The target is a glycosyltransferase from Streptococcus, possibly just one domain of it.

Target sequence: MKVNILMSTYNGQQFLAEQIRSIQDQSYTDWTLFIRDDGSSDNTKEILKDFEHQDSRIHLIDSDKSDNLGVIKSFHKLVNHHRADYYFFSDQDDVWLPNKLELSLKEAQNYLADLPLMVYM

Starting nanobody, numbered sequentially along the chain: QVQLQESGGGLVQAGGSLRLSCAASGTDFIIISSGWYRQAPGKERELVASITRGGSTDYADSVKGRFTISRDNAKNTVYLQMNSLKPEDTAVYYCAVLVRYRALPGIFPAYWGQGTQVTVSS

Backbone model:
């Protein structure tokens, strides 16, 4: 299963590194993190650049002046190169427990296996 | 799980119009974002247009002013109105949706349609 994680950042230099490390420390490792910076004026962009260079799963994406919907629009622009089965959204300051992805994916697989299946074709 | 069915494709003369529909079916979900993609033979698939649940849209430069994406949230259906069609618009058109299930807060599955052929003759 491929997982894409979408994050927006704005003047998050105080908390951002801890948040990204909590994603890097996940027990589930087959993820890609896409980060859109919303025009930060502090050290946020430099922190993001350092993480992108250190971890090949982390990608900075172009930002324009938009709300949270800009991150969701990024799903559509990434599909040609970074298609995934599941998407997660991360705040820059809400640290993830080490098993968050693992448990969330297990819950999703169990729930979806119990839903009615409609066959097309 | 969510299933997508595209319709409305076909053969049309250059300068003509088509309206594509993508209907999502399933249990206890909402669509938070939808998009139309196209893939011509020998080319990479490209994003044509996208729309969020709130109505915010985005378009590829090649279709701006000719194509309009819309949605009906009550019917879980997204539409692509394609006007002033050109032979270069010939492709298989796919819809994709990002959904949220009520029971799965925080995780958003993505689903794809099987595609509908659009052929624009000169």
């Amino acid at each position: 299963m491929k997982v894409n994680i979408l994050m927006s950042t704005y003047n998050g230099q105080q908390f951002l590194a801890e948040q990204i490390r909590s994603i890097q420390d996940q027990s589930y490792t087959d993820w890609t993190l896409f980060i859109r910076d919303d025009g930060s004026s502090d050290n946020t962009k430099e922190i993001l650049k350092d993480f992108e260079h250190q971890d090949s799963r982390i990608h900075l994406i172009d930002s324009d002046k938009s709300d949270n919907l800009g991150v969701i629009k990024s799903f559509h622009k990434l599909v040609n190169h970074h298609r995934a089965d599941y998407y997660f959204f991360s705040d820059q300051d809400d640290v993830w427990l080490p098993n968050k992805l693992e448990l969330s994916l297990k819950e999703a697989q169990n729930y979806l296996a119990d839903l009615p299946l409609m066959v097309y074709m | 799980q969510v299933q997508l069915q595209e319709s409305g494709g076909g053969l049309v003369q250059a300068g003509g119009s088509l309206r594509l529909s993508c209907a999502a079916s399933g249990t206890d979900f909402i669509i938070i974002s939808s998009g139309w993609y196209r893939q011509a033979p020998g080319k990479e698939r490209e994003l044509v247009a996208s729309i969020t649940r709130g109505g915010s849209t985005d378009y590829a430069d090649s279709v701006k002013g000719r194509f309009t994406i819309s949605r009906d949230n009550a019917k879980n259906t997204v539409y692509l109105q394609m006007n002033s069609l050109k032979p270069e618009d010939t492709a298989v058109y796919y819809c994709a949706v990002l959904v949220r299930y009520r029971a799965l807060p925080g995780i958003f599955p993505a689903y794809w349609g099987q595609g509908t052929q659009v052929t624009v003759s000169s």

Every structure and every effect on binding described here is predicted by computation, not measured.

The first trial makes F108V in CDR3 of the starting design, our initial template. F108 rests against the target's strand residues Y87 and F89, and its backbone hydrogen-bonds to that of Y87. Predicted affinity is lower, and the variant has no reliable docked position. Valine probably cannot cover those aromatic rings as phenylalanine does.

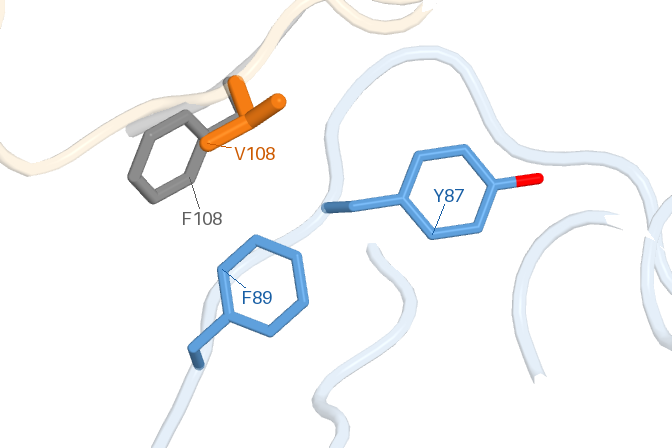
F108V beside target Y87 and F89, with the old side chain in gray, the new one in orange and target residues in blue. Each close-up shows one of several predicted models, with close polar atoms joined by dashes; the text counts only contacts that most of the models share.

Trial 2 combines T27D+F108A, changing a CDR1 threonine with no steady contact and the same phenylalanine. The pair is predicted to diminish binding, and the complex is again uncertain. Lost aromatic packing would fit the previous trial, though the aspartate may contribute.

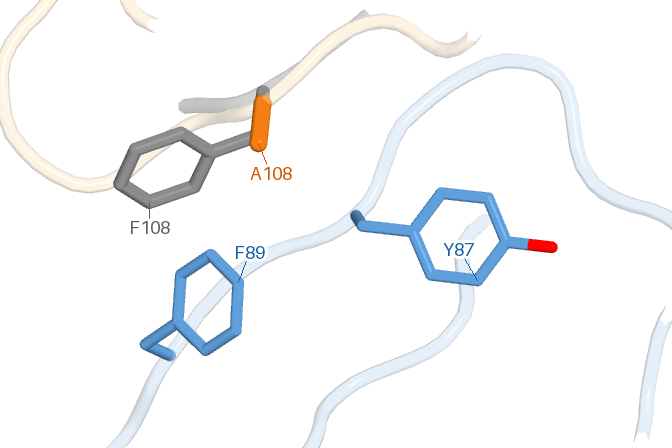
F108A with target Y87 and F89.

In trial 3, I31V+G106D, the CDR1 isoleucine has no lasting contact, while the CDR3 glycine grazes the target's Y87, F88 and F89. Predicted affinity is higher, so this becomes the template. V31 stays out of contact, D106 approaches target K100, and the binder's I107 picks up target L105. An acid near a lysine could help, but neither mutation is tested alone.

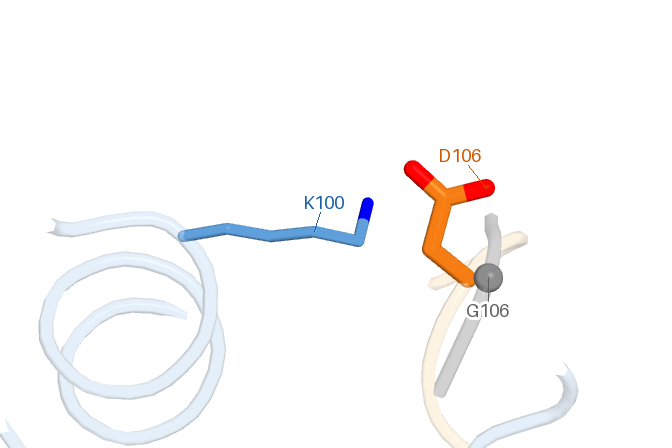
G106D with target K100.

Trial 4 tries T27F, where the template's threonine brushes target Y111, L115 and P116. Predicted affinity is essentially unchanged, and the template stays. The ring does lie against L115 and P116, but this added contact appears to be worth little.

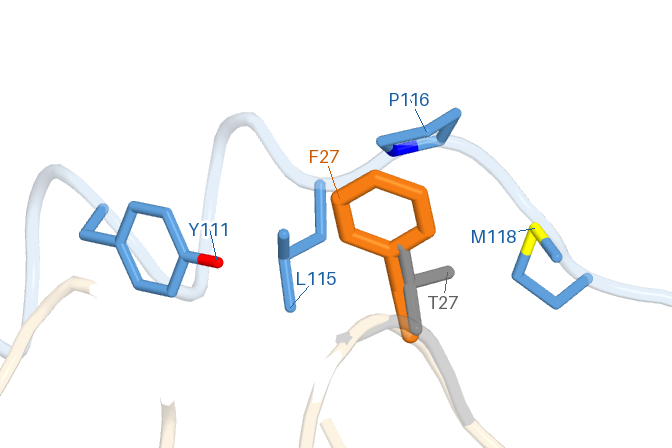
T27F with target Y111, L115, P116 and M118.

A110D, in trial 5, replaces a CDR3 alanine that nestles against target F75 and Y87 and makes a backbone hydrogen bond with D85. It is predicted to diminish binding sharply, and no dependable pose emerges. The likely problem is a charge buried among aromatic rings, close to the target's own acidic D85.

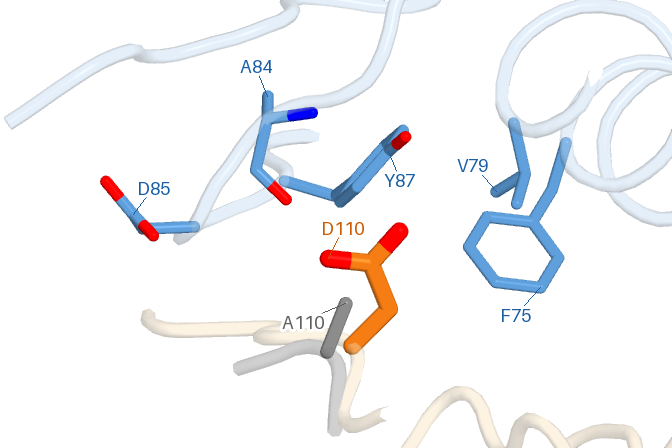
A110D laid onto the template's pose, with target F75, V79, D85 and Y87.

Trial 6 makes G26V+D28F in CDR1. G26 has no regular contact, and D28 only skims target Y111. Predicted affinity is much lower, with the binder's placement left in doubt. Such sparse contacts don't explain the drop, although losing a flexible glycine could reshape the loop.

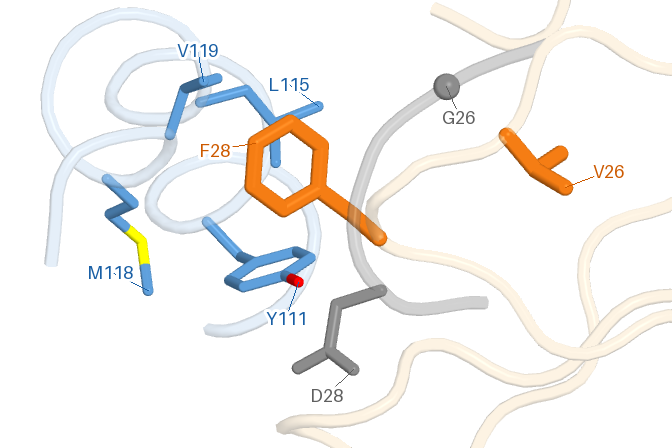
G26V+D28F with target Y111, L115, M118 and V119.

Trial 7 pairs L104Q+A110M in CDR3. L104 leans on the target helix at E107, A108 and Y111, and A110 sits by F75 and Y87. The result is a far lower predicted affinity and no convincing complex. Glutamine may suit the helix face poorly, or methionine may fit badly at 110; the trial cannot separate them.

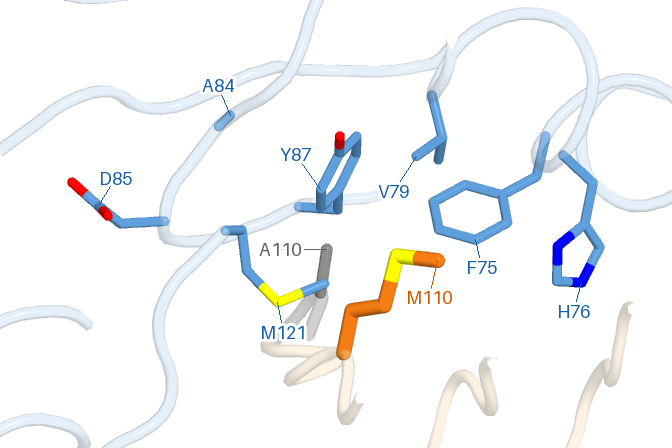
A110M with target F75, V79, D85 and Y87.

Trial 8 is P109L, at a CDR3 proline lying against target Y86. This is predicted to boost binding greatly and is carried forward. Leucine keeps the Y86 contact. The binder's R45 gains a hydrogen bond to target N80 and its I107 meets S104, while its S34, Y37 and L98 give up contacts with H76, V79 and Y87, respectively. Freed from the proline ring, the backbone may settle better along the target strand, with leucine still covering the tyrosine.

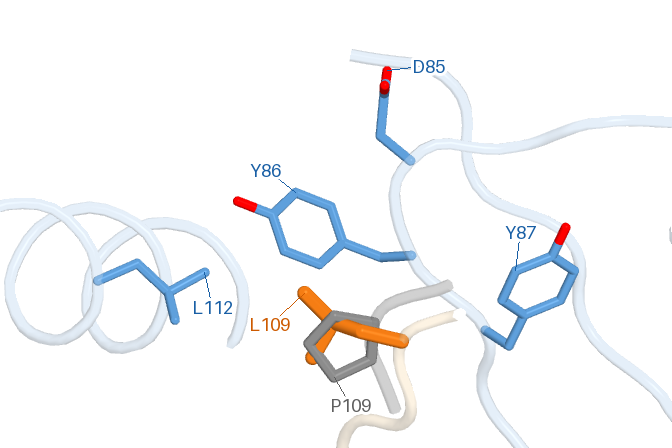
P109L with target D85, Y86, Y87 and L112.

In trial 9, L98S+Y101G trims two CDR3 side chains. L98 contacts target F75 and F89, and Y101 spreads over Y111, L112 and L115. Predicted affinity is far lower, and the pose cannot be trusted. Stripping hydrophobic surface from both patches is the probable cause.

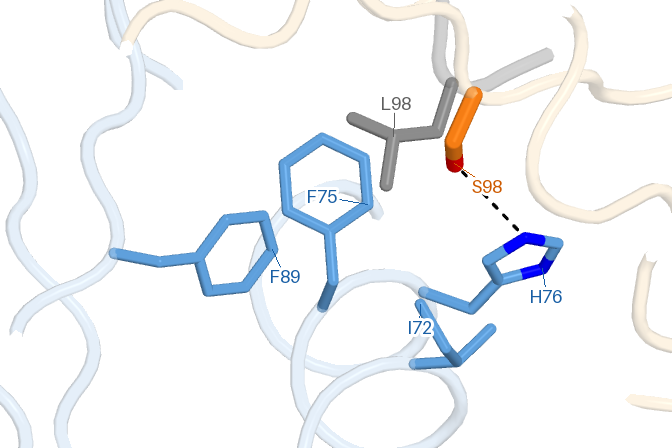
L98S with target I72, F75, H76 and F89.

Trial 10 makes S33H+L98S, pairing that leucine change with one at a CDR1 serine that touches and hydrogen-bonds to target H76. Predicted affinity is again much lower, without a credible docking. The shared L98S suggests that the target's phenylalanines need a nonpolar partner, though histidine could also crowd H76.

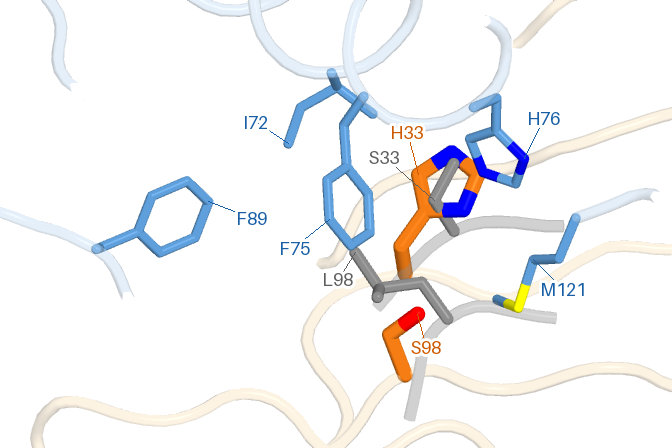
S33H+L98S with target I72, F75, H76 and F89.

G35S+S56K makes up trial 11. G35 in CDR1 grazes target H76, and S56 in CDR2 has no stable contact in this template. Together they are predicted to diminish binding. K56 reaches target L69 and the binder's A110 gains V79, but its S33, A110 and Q3 lose packing on H76, F75 and Y120, respectively. A lysine near the target's K73 may be unwelcome, or the added serine may shift the fit.

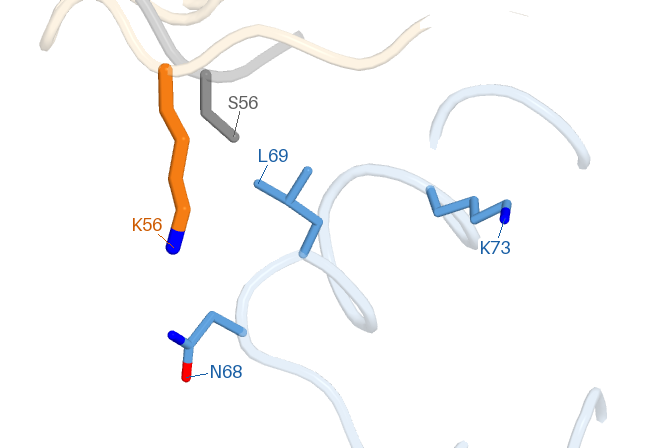
S56K with target N68, L69 and K73.

Trial 12 makes S50I+T52I in CDR2, where S50 touches target H76 and T52 touches I72. Predicted affinity is higher, and the pair joins the template. Both isoleucines keep those contacts and reach L69, I50 adds K73, and the binder's D58 also meets L69. Larger nonpolar side chains plausibly cover this greasy end of the helix better, though their separate shares are unknown.

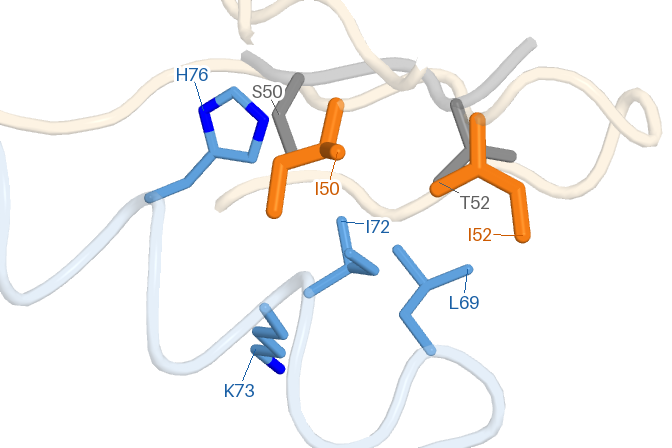
S50I+T52I with target L69, I72, K73 and H76.

Trial 13 returns to CDR3 with L104G+I107P. L104 lies on target E107, A108 and Y111, while I107 bridges strand and helix through Y86, F88, S104 and L105. These mutations are predicted to diminish binding severely, leaving the arrangement unresolved. Glycine removes a hydrophobic side chain, and proline may distort the backbone beside the strand pairing.

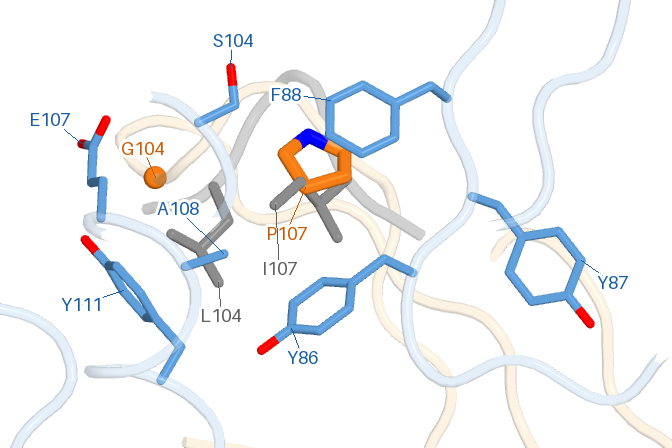
L104G+I107P with target Y86, F88, S104, E107, A108 and Y111.

With A110L, trial 14 enlarges the alanine next to target F75 and Y87. Predicted affinity is about the same, so the template keeps alanine. Leucine holds both contacts and adds V79, while the binder's D58 loses L69. There is evidently room here, which suggests that aspartate's trouble was charge more than size.

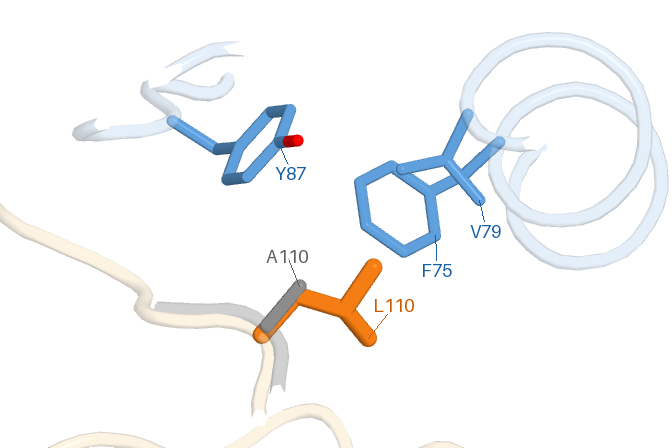
A110L with target F75, V79 and Y87.

Trial 15, A96Y, changes an alanine at the base of CDR3 that hardly reaches target H76. Predicted affinity is much lower. Tyrosine presses on H76 and V79, and some contacts form elsewhere, but the framework's Y37 loses packing on target N80, R45 its hydrogen bond to N80, and L47 its contact with H76. The ring probably acts as a wedge between framework and helix.

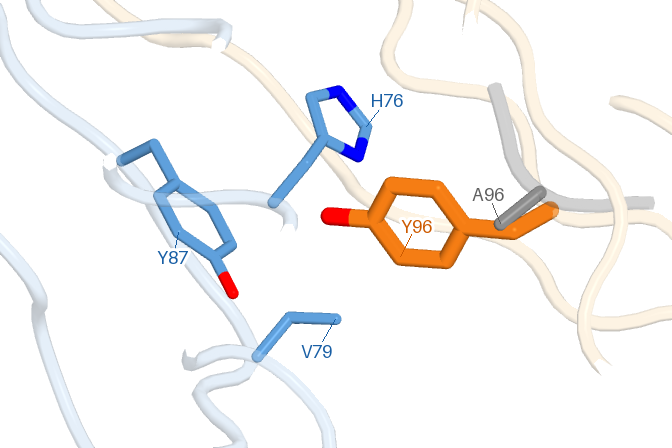
A96Y with target H76, V79 and Y87.

Trial 16 tests G26S+F108L, changing the contact-free CDR1 glycine and the phenylalanine on target Y87 and F89. Here predicted affinity is lower. L108 retains the backbone bond and packing with Y87 but misses F89, and the binder's L98 and A110 lose F89 and F75, respectively. S26 grazes target Y120, and framework Q3 gains backbone bonds to M118 and Y120. As with valine and alanine, the missing ring is a likely cause, though G26S may share the blame.

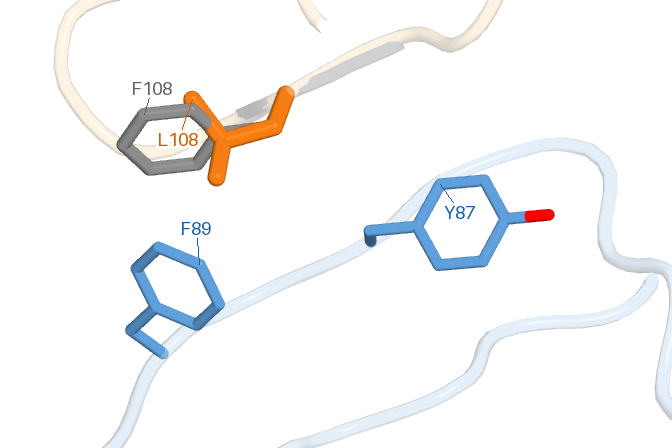
F108L with target Y87 and F89.

Trial 17 puts tryptophans at that same glycine and at the leucine contacting target F75 and F89: G26W+L98W. The combination is predicted to diminish binding strongly. W26 meets target M118, and W98 adds L6 to leucine's partners. Other contacts rearrange, with framework Q3, R45 and L47 losing their packing on target M118, N80 and H76, respectively. The extra bulk may push the binder out of its seat.

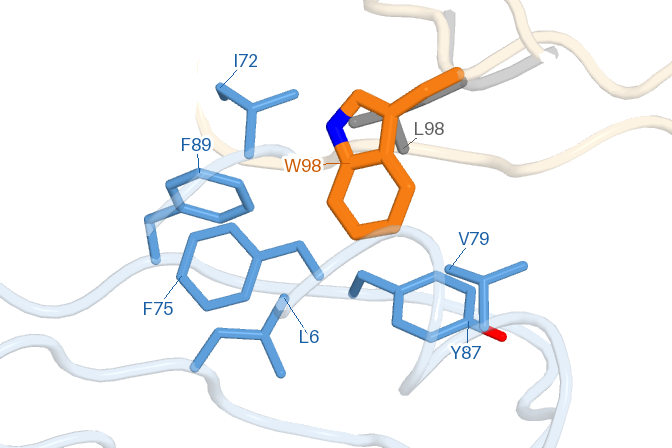
L98W with target L6, F75, Y87 and F89.

The best design carries I31V+S50I+T52I+G106D+P109L. Its predicted affinity is far higher than the starting design's, and its interface is modelled with confidence.

Its sequence is: QVQLQESGGGLVQAGGSLRLSCAASGTDFIVISSGWYRQAPGKERELVAIIIRGGSTDYADSVKGRFTISRDNAKNTVYLQMNSLKPEDTAVYYCAVLVRYRALPDIFLAYWGQGTQVTVSS

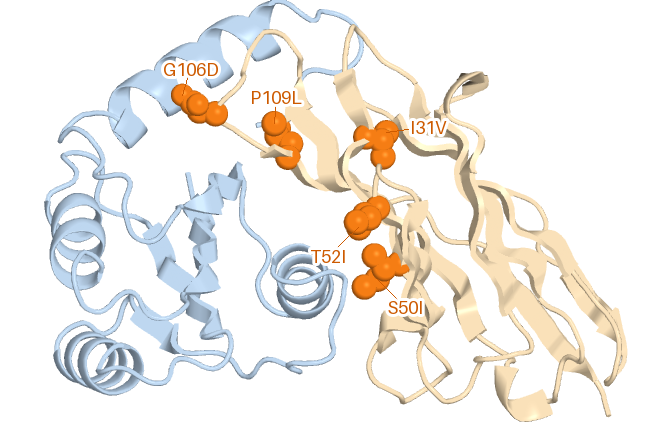
The final complex, with the target in pale blue, the binder in pale orange and the side chains that differ from the start as orange spheres.

Against this target, the predictions favor a hydrophobic CDR3 laid along the strand from Y86 to F89. On the binder, that means phenylalanine at 108, paired by its backbone with target Y87, leucine in place of proline at 109, and a nonpolar residue such as alanine or leucine at 110. The binder's L98, Y101, L104 and I107 cover the neighboring hydrophobic surface and look worth keeping, although they are only ever changed in pairs of mutations.

Around the target's H76 helix, the models favor isoleucines at binder positions 50 and 52, a small residue at 96, and intact hydrogen bonds from S33 and Y37 to target H76 and from R45 to target N80. In the final model, the binder's D58 and D106 form salt bridges with target K73 and K100.

The predictions argue against a smaller side chain at 108, an acid at 110 and a bulky ring at 96. Less directly, they caution against serine or tryptophan at 98 and against replacing G26. Extra contacts are not enough: those that unseat the framework from the helix come with lower predicted affinity.